# Sequence edits in a nanobody against a Methylacidiphilum predicted transcriptional regulator

Target sequence: MNNKRPKRVVVIPTRNSEAARLVENIFKCKWTVSVLDLICQNICRPGQMKKSIPGITTKVLNDLLKKLCEWRIVERTVYPTLPPKVEYKLTSFGQKFMKVLKSVEELQKEIEFNKSYANTAESETEICSFRNGCS

Starting nanobody (VHH) sequence: EVQLVESGGGLVQPGGSLTLSCAASGSTIIFNYMAWYRQAPGKKRELVAGILSSGSPYYMDSVKGRFTISRDNAKNSVYLQMNSLRAEDTAVYYCAAFLSLLSIIEYWGQGTLVTVSS

Backbone model:
């Protein structure tokens, strides 16, 4: 045992940044933010969403809505009409998640609309304390 | 269906003024970002001015100080006040509305012609 390469003493990681993984998954698909934005504006039926998103297929939209339900960002409701009506709405968790997307939009605003950002960014380069490190 | 309708274009002499208006109809969606683009013959369409629902504006450098963008969120409308017009401002001006800066959902108007000529 002592003659071998030391075993990595790793307690099985019990904590991941599940919120960070969720954000990562949301941005992997180009359609996700668009679907969430429509739902936030009360465009709650898949048919209406499909008409509003160029190029999305019914299969892709339905798979995405299923994932959003699995992540508890949206909830699906079936109304017993003829034909049945299906709607998707944000959960309370989904409402909190939309605040994160709003913050990302503010960053996008800085990138797109602040043409002087590059010059200003040079004067503000030491914003992050991560460089200090634990030496 | 969302439709954007521009108005206010026309022929004006150099140094003159025009006000462009654009109204979104056919939806209760409040667009977080609205903008004016222009395209002169033989050139690429370019962003002239943009405005967020918060009222925060952006202007391309060549129009800064001469053009003012504003919006009325209740009417889903955006306006472009163009002063001190120059021949180089001659273009078709397009209104655009975006659900948000992160969304690919965008709507465009038909365009309105602005001609600056003596």
């Amino acid at each position: 045992m002592n003659n071998k390469r030391p075993k990595r003493v790793v307690v099985i990681p019990t904590r991941n940044s599940e919120a960070a993984r969720l954000v990562e998954n949301i941005f992997k698909c180009k359609w996700t933010v668009s679907v969430l934005d429509l739902i936030c504006q009360n465009i709650c039926r898949p048919g209406q969403m499909k008409k509003s998103i160029p190029g999305i297929t019914t299969k892709v939209l339905n798979d995405l809505l299923k994932k959003l339900c699995e992540w508890r960002i949206v909830e699906r409701t079936v109304y017993p009409t003829l034909p049945p009506k299906v709607e998707y709405k944000l959960t309370s968790f989904g409402q909190k998640f939309m605040k994160v997307l709003k913050s990302v939009e503010e960053l996008q605003k800085e990138i797109e609309f602040n043409k002087s950002y590059a010059n200003t960014a040079e004067s503000e380069t030491e914003i992050c304390s991560f460089r200090n490190g634990c030496s | 269906e969302v439709q954007l309708v521009e108005s206010g274009g026309g022929l004006v002499q150099p140094g003159g003024s025009l006000t462009l208006s654009c109204a979104a109809s056919g939806s209760t969606i409040i667009f977080n970002y609205m903008a004016w683009y222009r395209q002169a013959p033989g050139k690429k369409r370019e962003l002239v001015a943009g405005i967020l629902s918060s009222g925060s504006p952006y202007y391309m450098d060549s129009v800064k100080g001469r053009f003012t963008i504003s919006r009325d969120n209740a009417k889903n409308s955006v306006y472009l006040q163009m002063n001190s017009l120059r021949a180089e401002d001659t273009a078709v001006y397009y209104c655009a509305a975006f659900l948000s800066l992160l969304s690919i959902i965008e709507y465009w108007g038909q365009g309105t012609l602005v001609t600056v000529s003596s």

The target is a predicted transcriptional regulator from Methylacidiphilum, or possibly one domain of it. Its largely helical site includes V33, S34, D37, L38 and Q41 on one stretch and E105, Q108, K109 and F113 on another. Numbering is sequential along each chain and follows no antibody scheme.

The effect of each edit is inferred from modelling, so structures and outcomes alike are computed, not measured. Each trial is compared with the parent sequence, the best design up to that point.

## Y58F + I104G

Binder Y58, in CDR2, rests against target F113, while binder I104, in CDR3, only grazes target W31 and S34. In our computational screen, Y58F + I104G is predicted to leave binding about unchanged, and the parent sequence stays.

F58 still meets target F113, suggesting that this contact needs no hydroxyl, and G104 has no stable partner. The binder shifts, bringing its I29 against target I43 but separating its Y33 from target F113 and its S103 from target S34. These changes may offset one another.

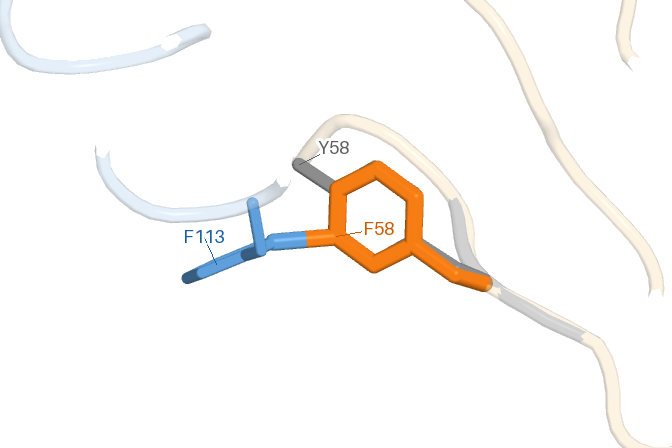
Y58F beside target F113, with the old binder overlaid on the new pose (old side chain gray, new orange, target residues blue). The close-ups each come from a single predicted structure, whose polar contacts are dashed; the text goes by what most predictions agree on, which may be fewer bonds.

## L101I + I104T

Binder L101, in CDR3, lies against target E105, Q108 and K109 and hydrogen-bonds to E105 through its backbone. Binder I104 skims target W31 and S34. Once L101I + I104T is in the sequence, affinity is expected to be lower, and the pair is dropped.

The variant cannot be placed reliably, so no contacts explain the loss. Both new residues branch at the β-carbon, which might strain the loop.

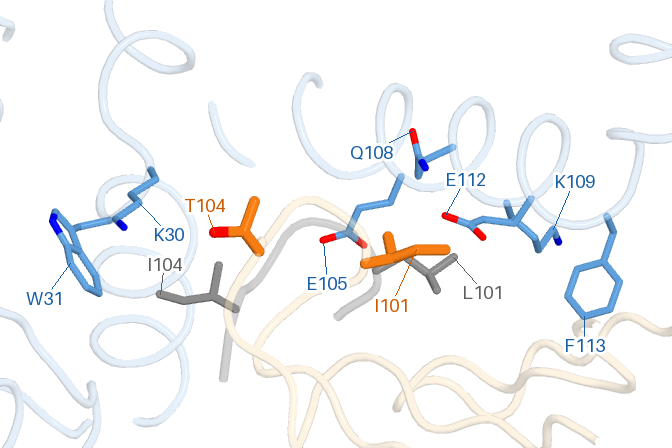
L101I + I104T with target K30, W31, E105, Q108 and K109.

## Y58F + I105L

Binder Y58 contacts target F113, and binder I105, in CDR3, contacts target loop residue I53. The predicted affinity conferred by Y58F + I105L roughly equals that of the parent sequence, which is retained.

Both contacts survive, and binder L105 also reaches target S34. These conservative replacements probably present much the same nonpolar surface.

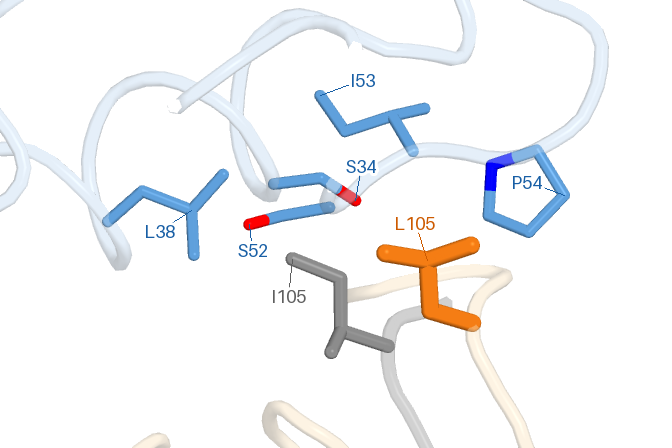
I105L among target S34, L38, S52, I53 and P54.

## Y33F + I104P

Binder Y33, in CDR1, leans on target F113, and binder I104 makes only glancing contact with target W31 and S34. With Y33F + I104P, modelled binding comes out stronger than for the parent sequence, and both edits are carried forward.

P104 sits against target K30 and W31, whereas F33 only brushes target K109 and F113. Binder framework residue L47 gains target E112, and binder S100 moves its hydrogen bond from target D37 to E105. Proline may stiffen CDR3 while offering the tryptophan a compact nonpolar ring, although its contribution cannot be separated from that of Y33F.

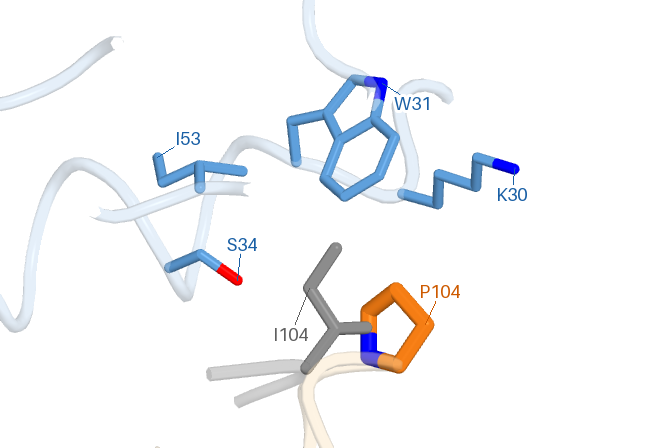
I104P with target K30, W31, S34 and I53.

## L52F + P57S

In CDR2, binder L52 touches target E106 and K109, while binder P57 has no lasting contact. For binding to the target, L52F + P57S is predicted to be beneficial, and the pair joins the parent sequence.

F52 lies against target E105 and K109, and S57 remains unengaged. Binder L102 loses target Q108, and binder I105 loses target W31. The contacts do not readily explain the gain, which could reflect the aromatic ring, a more flexible CDR2 backbone, or both.

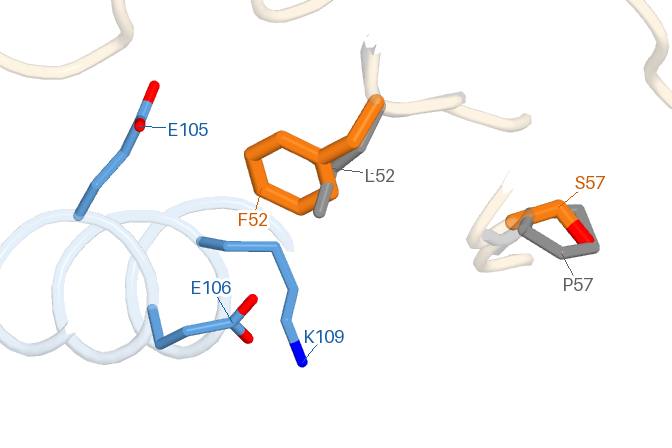
L52F + P57S with target E105, E106 and K109.

## L99N + S100R

In CDR3, binder L99 covers target S34, D37 and L38, and binder S100 hydrogen-bonds to target E105. In brief, the prediction for L99N + S100R is much worse, and neither edit is kept.

No dependable binding geometry emerges. Asparagine removes nonpolar surface beside target L38, and arginine may be too bulky for the serine's place despite the nearby acids. Either could be responsible.

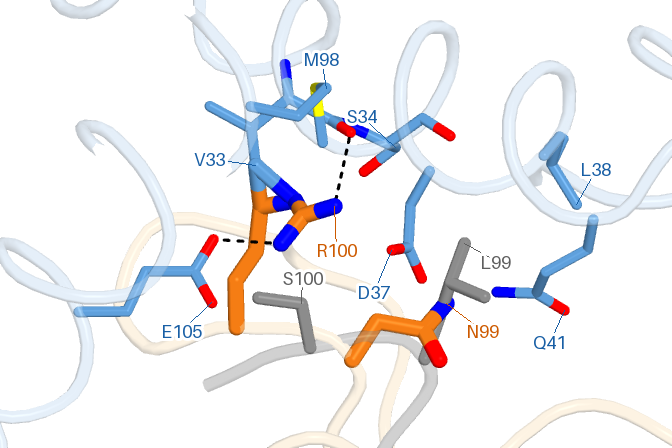
L99N + S100R with target S34, D37, L38 and E105.

## F52L + Y58L

Binder F52 contacts target E105 and K109, and binder Y58 contacts target K109 and F113. In our computational screen, F52L + Y58L is predicted to make little difference to binding, so the parent sequence stands.

The leucines keep those partners, with L52 adding target E106 and L58 adding target E110. Binder S56 gains hydrogen bonds to target E106 and K109, and binder S103 settles against target S34. Aliphatic side chains apparently suffice here, though the added contacts bring no net advantage.

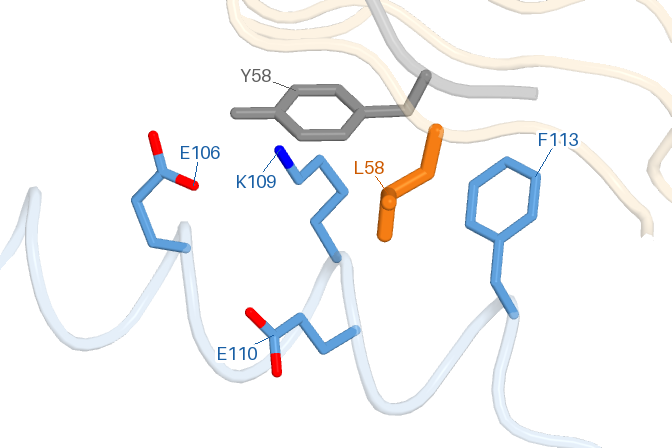
Y58L with target E106, K109, E110 and F113.

## Y58W + Y59L

Binder Y58 lies against target K109 and F113, and its neighbour Y59 just reaches the same phenylalanine. Once Y58W + Y59L is in the sequence, computed affinity is lower, and the edits are set aside.

W58 holds target F113 but not K109, and L59 makes no persistent contact. Binder F33 and F52 gather on target F113, while binder L47 loses target E112. Binder F52 and S100 both leave target E105, the serine returning to target D37. The larger indole may rearrange the interface unfavourably, but Y59L could also contribute.

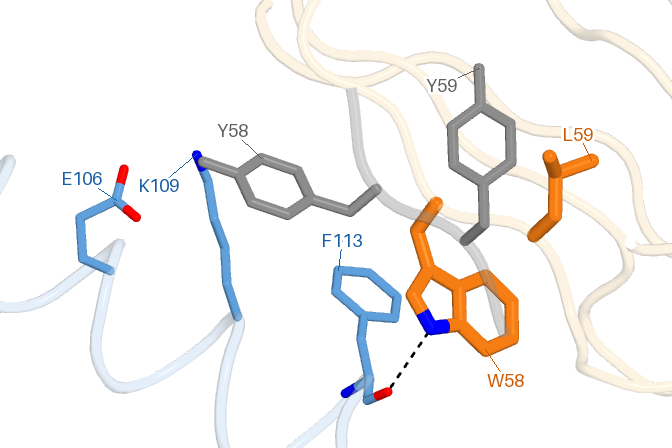
Y58W + Y59L with target E106, K109 and F113.

## F52G + L102F

Binder F52 rests on target E105 and K109. Binder L102, in CDR3, occupies a mostly hydrophobic patch formed by target F27, V33, L101, V104 and E105. The predicted affinity conferred by F52G + L102F trails that of the parent sequence by a wide margin, and the pair is discarded.

The modelled complex is too uncertain to assign contacts. Glycine removes the side chain at 52, and phenylalanine may overfill the space that leucine occupies.

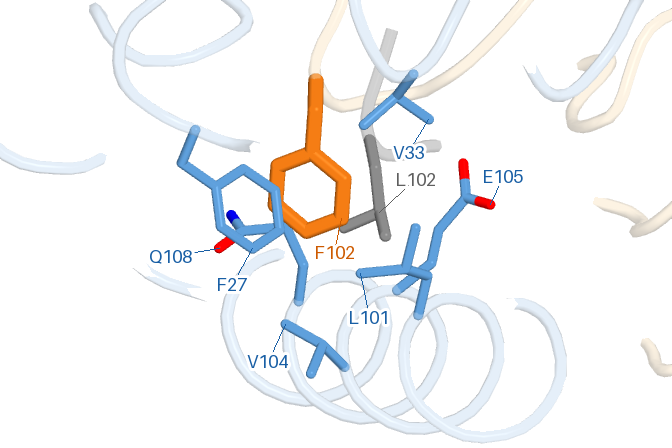
L102F among target F27, V33, L101, V104, E105 and Q108.

## S100H + L102P

Binder S100 hydrogen-bonds to target E105, and binder L102 sits in the hydrophobic patch. With S100H + L102P, modelled binding comes out far weaker than for the parent sequence, which is kept.

The binder's position is unresolved. Histidine may crowd the serine's site, while proline shortens the reach into the patch and could distort CDR3.

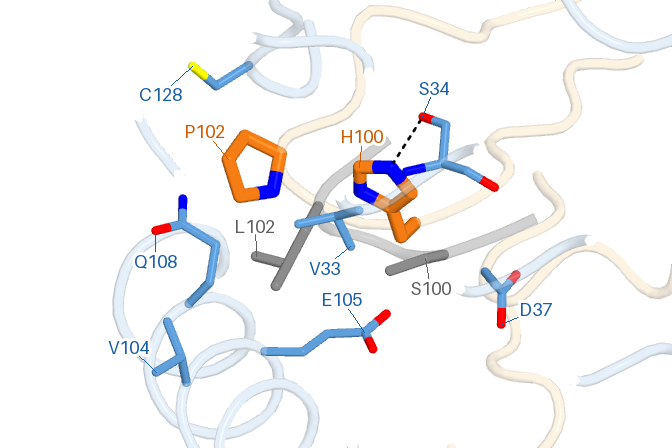
S100H + L102P with target V33, S34, D37, V104 and E105.

## Y58R + S103Q

Binder Y58 touches target K109 and F113, and binder S103, in CDR3, hydrogen-bonds to target S34. For binding to the target, Y58R + S103Q is predicted to be very harmful, and neither edit is adopted.

R58 retains only target F113. Q103 hydrogen-bonds to the backbone of target I26, C29, T32 and V33 and presses against target F27, K30 and V33. The binder moves, parting its L47, F52 and P104 from target E112, E105 and W31, respectively. Arginine may be repelled by target K109, and glutamine's new bonds may come at the cost of the wider fit.

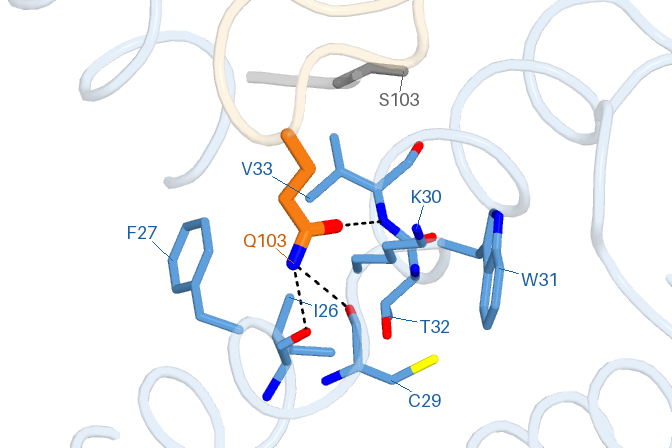
S103Q with target I26, F27, C29, K30, T32 and V33.

## S100D + L102I

Binder S100 bonds to target E105, close to where binder L102 meets target V33 and L101. Summed up briefly, S100D + L102I is much worse in prediction, and the parent sequence remains.

There is no trustworthy structure to interpret. Aspartate would place negative charge near target D37 and E105, and isoleucine may fit the patch poorly because it branches closer to the backbone.

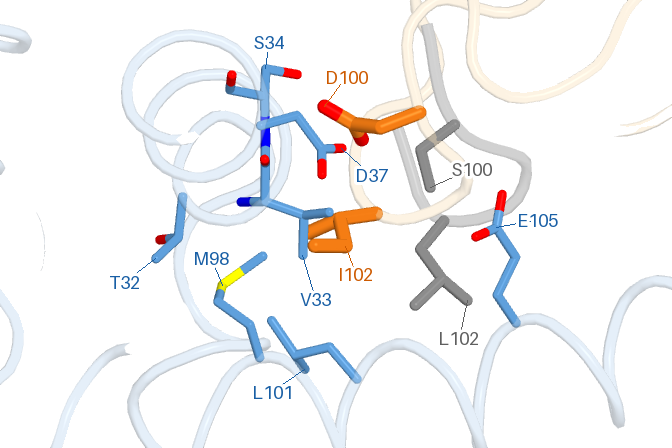
S100D + L102I overlaid on the earlier design's pose, with target V33, D37, L101 and E105.

## F52L + Y58Q

Binder F52 lies on target E105 and K109, and binder Y58 on target K109 and F113. In our computational screen, F52L + Y58Q is predicted to strengthen binding, and this variant becomes the parent sequence.

Q58 keeps both of the tyrosine's partners and adds a hydrogen bond to target K109, while L52 spans target E105, E106 and K109. Binder S56 hydrogen-bonds to target E106, and binder I29 and S103 settle against target I43 and S34, respectively. The roughly neutral F52L + Y58L variant differs only at 58, which points to glutamine in this background, plausibly because its amide can accept a hydrogen bond from the lysine.

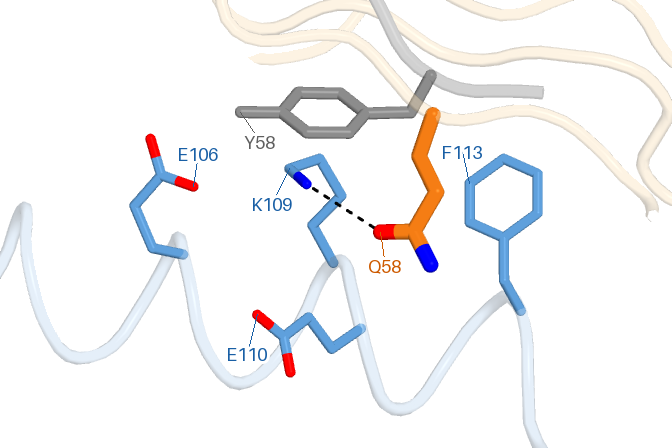
Y58Q with target E106, K109, E110 and F113.

## I30Y + G50V

Binder I30, in CDR1, hydrogen-bonds through its backbone to target Q41, and binder G50, in CDR2, scarcely meets target F113. Once I30Y + G50V is in the sequence, affinity is expected to be far lower, and both edits are dropped.

Y30 keeps the bond and also leans on target Q41, while V50 contacts target K109 and F113. These contacts do not explain the loss, though added bulk at either position might strain the binder.

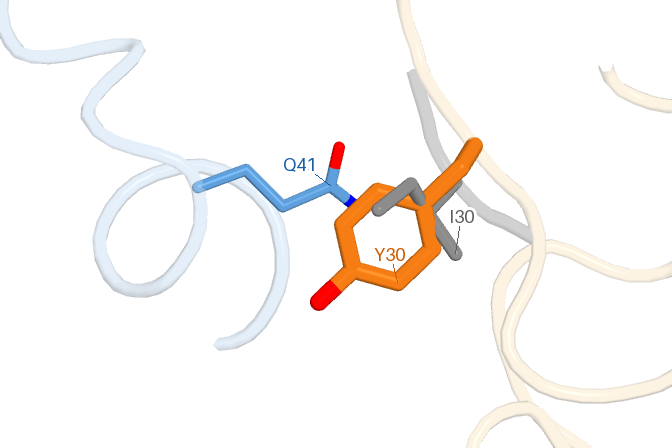
I30Y beside target Q41.

## Q58D + F98Y

Binder Q58 hydrogen-bonds to target K109 and touches target F113, whereas binder F98, in CDR3, has no consistent target partner. The computed affinity conferred by Q58D + F98Y about equals that of the parent sequence, which is retained.

D58 forms a salt bridge with target K109 and stays against F113. Binder S56 also bonds to that lysine, and Y98 remains unengaged. The cost of desolvating the new charge may cancel its attraction.

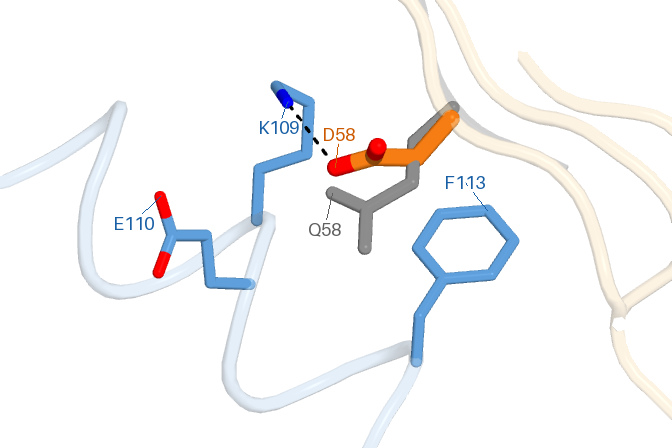
Q58D with target K109, E110 and F113.

## Y33F + P57S + Y58Q + I104P

The best design overall carries these edits, with position 52 back at its starting leucine. It is predicted to bind far better than the starting sequence, and its interface is modelled with moderate confidence.

Final sequence: EVQLVESGGGLVQPGGSLTLSCAASGSTIIFNFMAWYRQAPGKKRELVAGILSSGSSQYMDSVKGRFTISRDNAKNSVYLQMNSLRAEDTAVYYCAAFLSLLSPIEYWGQGTLVTVSS

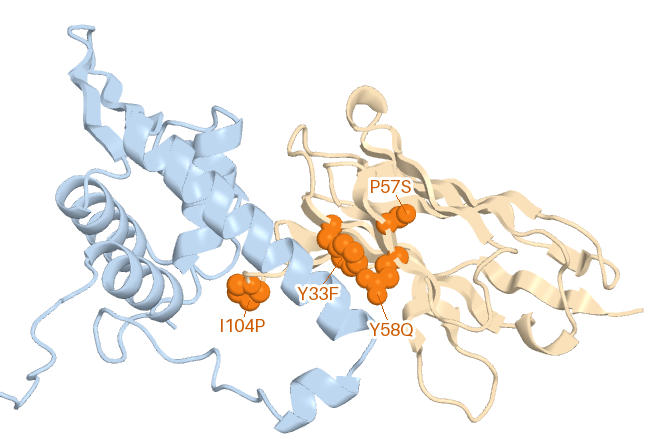
The final complex, with the target pale blue, the binder pale orange and the side chains that differ from the start as orange spheres.

## What the predictions favour

CDR3 carries the core of the modelled interface. The predictions favour binder leucines at 99 against target L38, at 101 along the helix bearing target E105 and K109, and at 102 in the hydrophobic patch. They favour small, neutral serines at binder 100 and 103, bonding to target E105 and S34. Proline at binder 104, tested together with F33, suits target K30 and W31.

In CDR2, the favoured arrangement places binder L52 and S56 by target E106, with Q58 hydrogen-bonding to target K109 while touching F113. Aspartate at 58 appears comparable. In CDR1, the backbone of binder I30 holds target Q41.

The predictions disfavour variants with bulk or charge at binder 100, replacements for the CDR3 leucines at 99, 101 or 102, larger residues at 30, 50 or 103, leucine at 59, or tryptophan or arginine at 58. Because these edits come in pairs, each caution applies most firmly to the combination tested.